Researcher: A phenylalanine on a helix, close to a proline, marks the site on our target, a class II aldolase/adducin N-terminal domain-containing protein from Actinomycetota.

The target sequence is: MSKLAKELTNLSRKAGEPAADLTIQAEGNAAVFDRKKNMFLVKASGVIMGNATEEDWVWLELGNCVEILEDARKNGSSEKLIAALNAILASSKNTDGQVRKASIETLVHVVAFHAMEVDWSLHTHPTPVVALAASKDGAKHYSGTVFPDEAVMCGPVPLFLPFANPGLDLGLGVFLGVLEYQQKHGRNPGQIILGNHGLCTFGVGARDALGATEIAVKAARIRLGALSAGGISFVPSDAAEAIAFRPDEILRKRLLAREGLSK

The starting 87-residue minibinder is: RRYFNLSDYGLLSPKEQAEYRRRFRRLQKAMLSFVRFFDKHFSSLSDDDSNGSSPAIRSLRRRYRRYARAWEDLQRYRRRLRRRHRR

Modeller: The structures, and every verdict on whether binding rises, falls or holds, are computed rather than measured. Each mutant is compared with the parent sequence, the best design so far, and takes over only if predicted to be better.

Researcher: Binder R78, in helix 2, forms a salt bridge with target D238 and rests against E241. Tell me if R78W compromises binding.

Modeller: No, predicted binding is intact, and the parent sequence stays. Tryptophan hydrogen-bonds to target E241, perhaps offsetting the lost salt bridge.

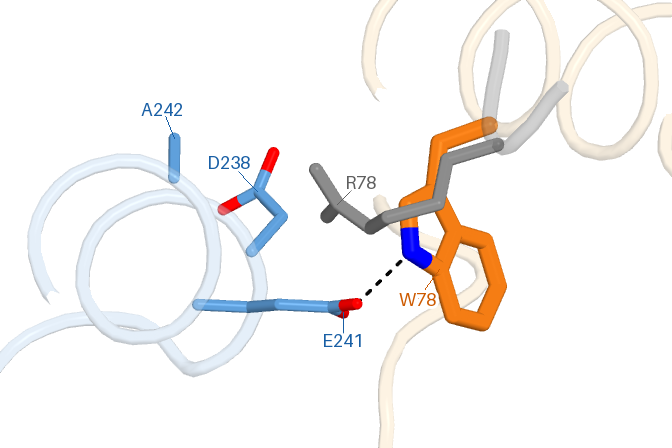
R78W beside target D238 and E241, with the old side chain gray, the new one orange and target residues blue. These views use one predicted model apiece and draw its polar contacts as dashes; the text follows the consensus of the predictions, so the two can differ.

Researcher: Binder M31, in helix 1, touches that phenylalanine, target F245. Does the M31I mutant lose affinity?

Modeller: No, computed affinity is preserved. Isoleucine also reaches F245, so either hydrophobic side chain seems to serve.

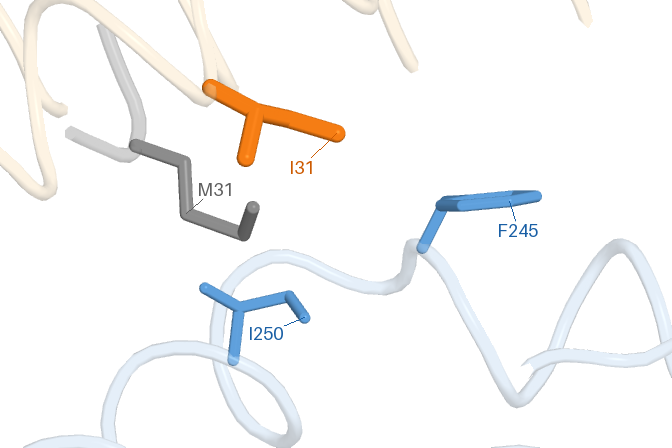
M31I with target F245 and I250.

Researcher: Binder loop residue S43 hydrogen-bonds through its backbone to target R207. Binder Y64, in helix 2, touches target P247 and L251 and bonds to the D248 backbone. How do S43A and Y64L affect recognition?

Modeller: Predicted recognition suffers, so both are dropped. Those hydrogen bonds disappear, and leucine keeps only P247. Tyrosine's reach may matter, though either replacement could be responsible.

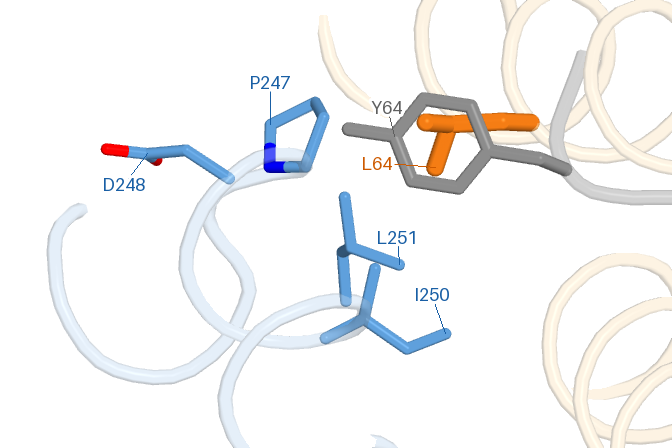
Y64L with target P247, D248 and L251.

Researcher: Binder loop residue Y9 lies along target Q183 to G186. Binder W71, in helix 2, covers target R246 and P247 and bonds to the A244 backbone. Could Y9F with W71L give a tighter hold?

Modeller: No, a looser hold is predicted. Phenylalanine keeps tyrosine's contacts, while leucine touches F245 and P247 without a hydrogen bond. That suggests, without proving, that losing tryptophan is the cost.

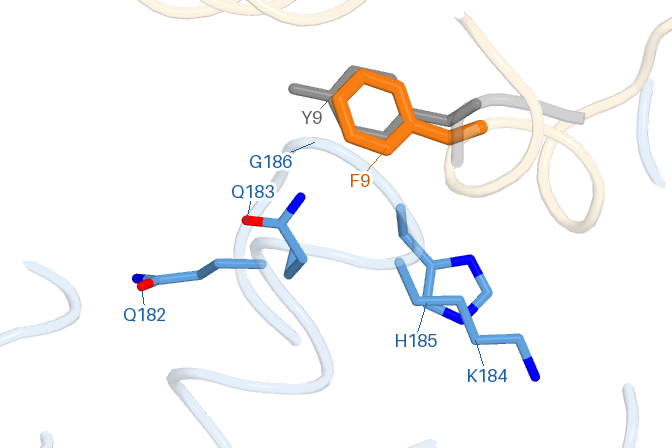
Y9F along target Q182 to G186.

Researcher: Binder Y9 still lies along that stretch. Tell me if Y9L compromises binding.

Modeller: It doesn't; it strengthens predicted binding and enters the parent sequence. Leucine touches target K184 and H185, with a backbone-to-backbone hydrogen bond to K184. Binder N5 and S7 gain bonds to target S237 and H185 respectively, so the smaller side chain probably lets the loop settle better.

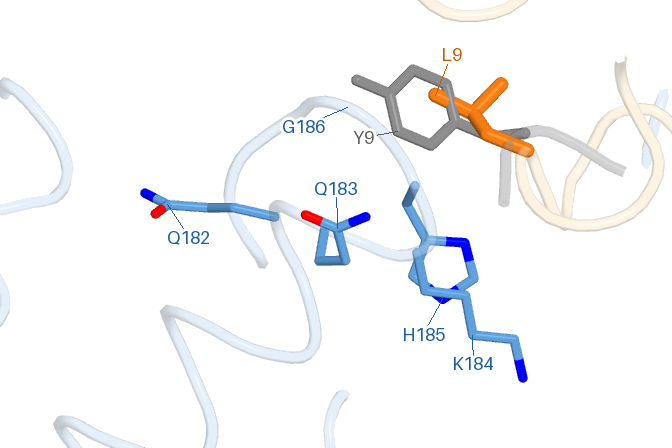
Y9L with target K184 and H185.

Researcher: Binder loop residue Y3 grazes target D238. Binder R36, in helix 1, pairs with target D119 but sits near the target's positive R35. Does the Y3R, R36L mutant lose affinity?

Modeller: No, modelled affinity is preserved, and neither is kept. R3 finds no lasting partner, and L36 just brushes target V204. Losing attraction and repulsion together may cancel out.

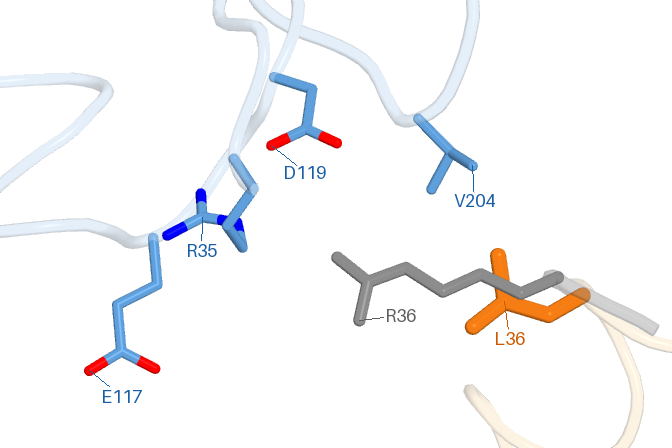
R36L with target R35, D119 and V204.

Researcher: Binder W71 now bonds to the target's A242 backbone and covers F245, R246 and P247. What does W71Y do to recognition?

Modeller: Predicted recognition looks essentially the same, so W71 stays. Tyrosine reproduces those contacts, suggesting that an aromatic hydrogen-bond donor suits this spot.

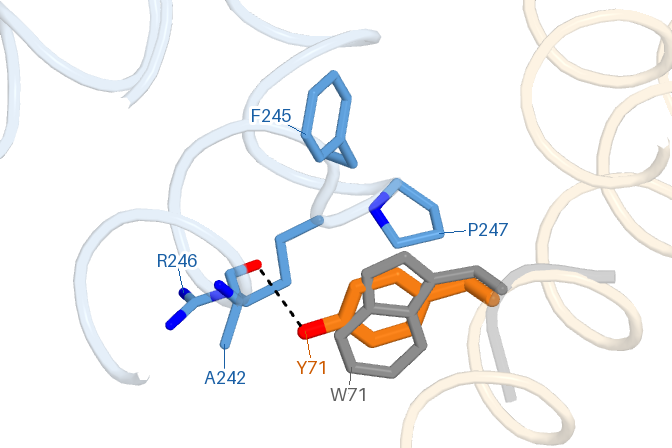
W71Y with target A242, F245, R246 and P247.

Researcher: Binder W71 sits as before, N5 bonds to target S237, and binder F24, in helix 1, leans on target R187 and F245. Could N5L, F24L and W71E tighten the hold?

Modeller: No, the computed hold is far looser. L5 touches target S237 and D238 without bonding, L24 meets only G186, and E71 only P247. Stripping aromatic cover from F245 while adding charge nearby probably hurts, but the effects cannot be separated.

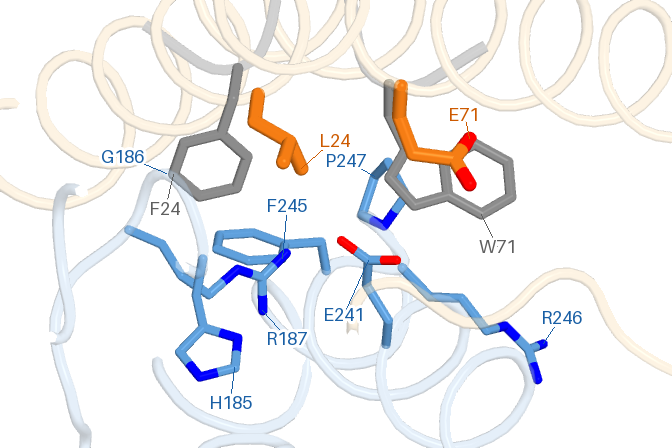
W71E and F24L with target G186, R187, F245 and P247.

Researcher: Binder Y67, in helix 2, bonds to the target's F245 backbone and touches P247 and I250, while binder N5 retains its bond. Tell me if N5E with Y67F compromises binding.

Modeller: No, binding is expected to be intact; the parent sequence stands. E5 only skims target P236 and S237, while F67 keeps the ring contacts. Both hydrogen bonds appear dispensable.

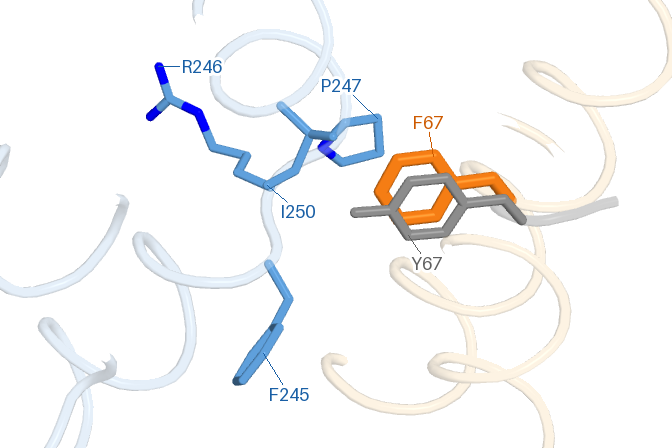
Y67F with target F245, P247 and I250.

Researcher: Binder M31 now touches target I250, binder Y64 meets target P247, D248 and L251, and binder R78 pairs with target D238. Does the M31L, Y64R, R78D mutant lose affinity?

Modeller: Yes, a large loss is predicted. L31 keeps I250, but R64 retains only L251 and D78 disengages. Aspartate facing acidic D238 and E241 is a plausible cause, as is the missing ring at 64.

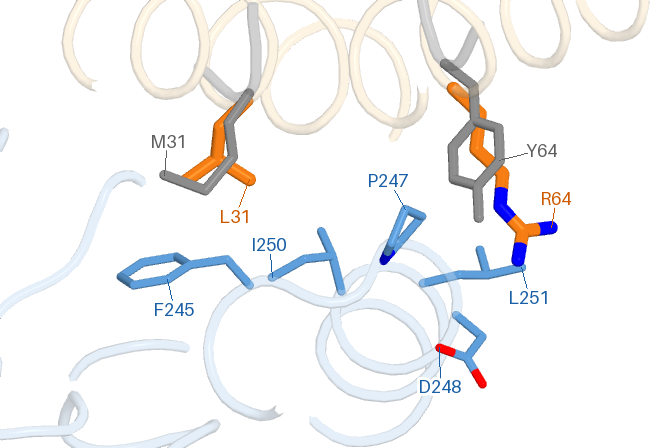
Y64R and M31L with target P247, D248, I250 and L251.

Researcher: Binder loop residue D49 has no stable contact, and R78 engages target D238 and E241. Help me understand the effect of D49L with R78K on recognition.

Modeller: Predicted recognition improves, and both join the parent sequence. L49 rests on target R258, which gains bonds to the backbone of binder S44 and L45. K78 forms salt bridges with both D238 and E241. Better loop seating, better charge pairing or both could explain it.

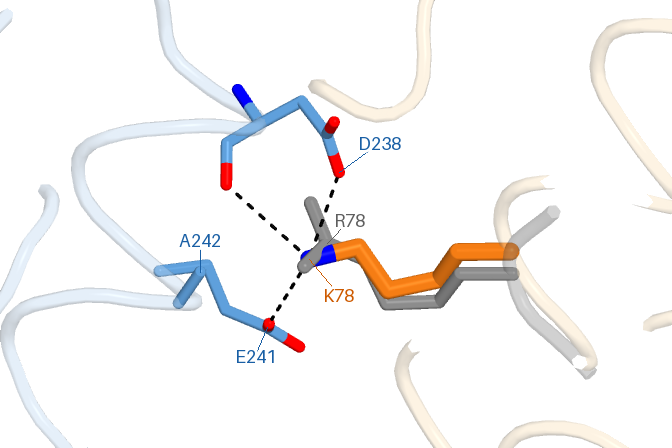
R78K with target D238 and E241.

Researcher: Binder V35, in helix 1, touches target R254, binder L49 touches R258, and binder Y67 meets F245, P247 and I250. Could V35E, L49Y and Y67F give a tighter hold?

Modeller: Yes, the modelled hold is tighter, and all are carried forward. E35 forms a salt bridge with target R254 and touches I250, Y49 lies on L251 and L255, and F67 keeps P247 and I250. Since Y67F changes little alongside N5E, the new charge pair and leucine cover are likelier contributors.

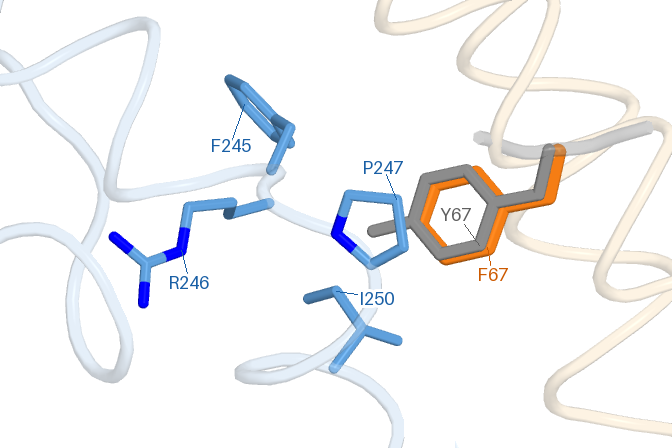
Y67F with target F245, P247 and I250.

Researcher: Binder L9 holds target K184 and H185. Binder loop residue L45 touches target R258 and E259, and binder R82, in helix 2, pairs with target D238. Tell me if L9I, L45I and R82N compromise binding.

Modeller: No, computed binding is intact, but none is adopted. The isoleucines keep the backbone bonds to K184 and R258 despite less packing, and N82 hardly reaches D238. That salt bridge seems optional.

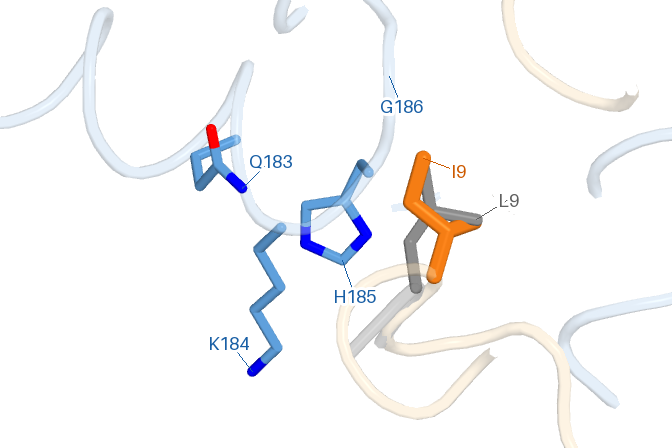
L9I with target K184 and H185.

Researcher: Binder F34, in helix 1, covers target I250 and L251, and the backbone of binder loop residue F42 bonds to target R258. Does the F34L, F42L mutant lose affinity?

Modeller: Yes, predicted affinity falls sharply. L34 scarcely reaches I250, L42 touches R258 without the bond, and binder D39 loses its salt bridge to target R254. Leucine may be too small at either position or both.

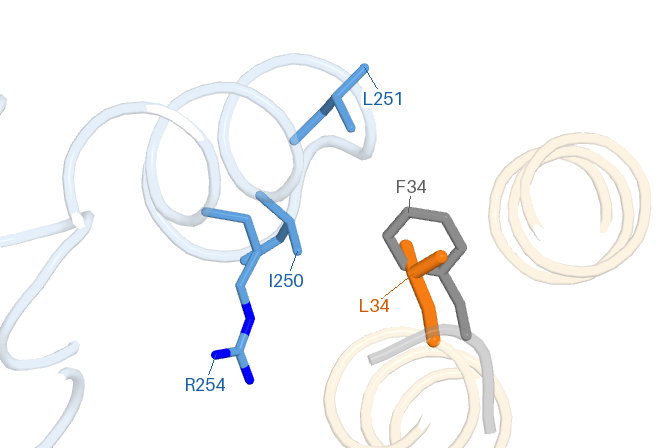
F34L with target I250, L251 and R254.

Researcher: Binder S7 bonds to target H185 through its backbone. How does S7E affect recognition?

Modeller: Modelled recognition is essentially unchanged, so serine stays. Glutamate adds contact with target S237 and keeps the bond, which presumably depends little on the side chain.

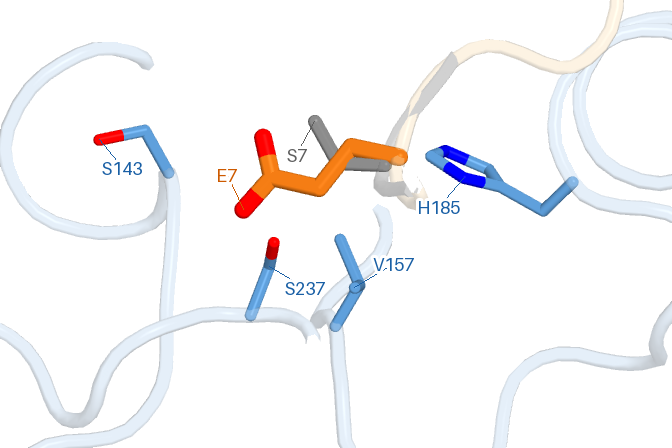
S7E with target H185 and S237.

Researcher: The backbone of binder loop residue D47 bonds to target R258. Could D47N tighten the hold?

Modeller: No, the predicted hold is looser. N47 disengages, binder S44 and L45 lose their bonds to R258, and binder Y49 leaves target L255. The negative charge may help position this loop around the arginine.

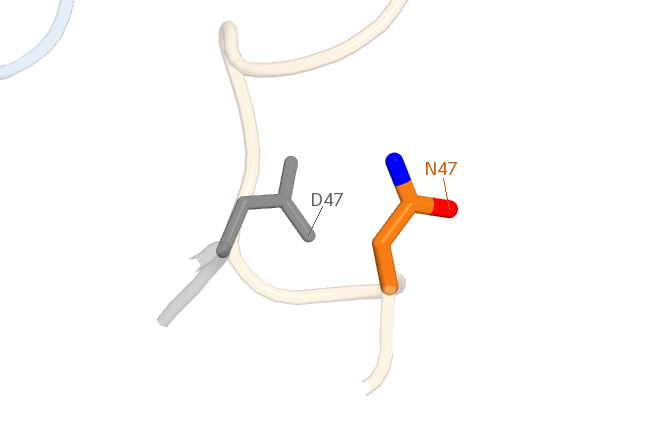
D47N, with the old binder laid onto the new pose.

Researcher: Which design comes out best overall?

Modeller: The one carrying Y9L, V35E, D49Y, Y67F and R78K. It is predicted to be far better than the start, with a confidently modelled interface.

Its sequence is: RRYFNLSDLGLLSPKEQAEYRRRFRRLQKAMLSFERFFDKHFSSLSDDYSNGSSPAIRSLRRRYRRFARAWEDLQRYKRRLRRRHRR

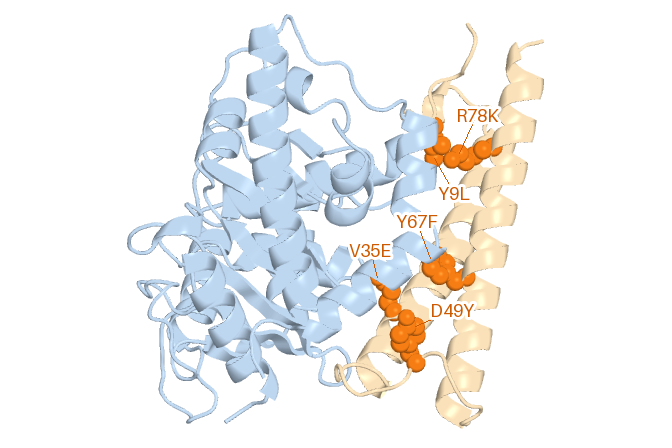
The final complex, with the target pale blue, the binder pale orange and side chains that differ from the start as orange spheres.

Researcher: What does this target want from a binder?

Modeller: The predictions favor aromatic cover over target F245, P247, I250, L251 and L255, supplied by binder positions 24, 34, 38, 49, 64, 67 and 71, with tryptophan or tyrosine at 71. They favor complementary charges: acidic binder residues at 35 and 39 facing target R254, and lysine at 78 facing target D238 and E241. The binder's loops do best with backbone bonds to target K184, H185 and R258, seen with leucine or isoleucine at 9 and aspartate at 47.

They argue against D47N and, on evidence from combined replacements only, against an acid at 71 or 78 and against giving up the rings at 24, 34, 42, 64 or 71.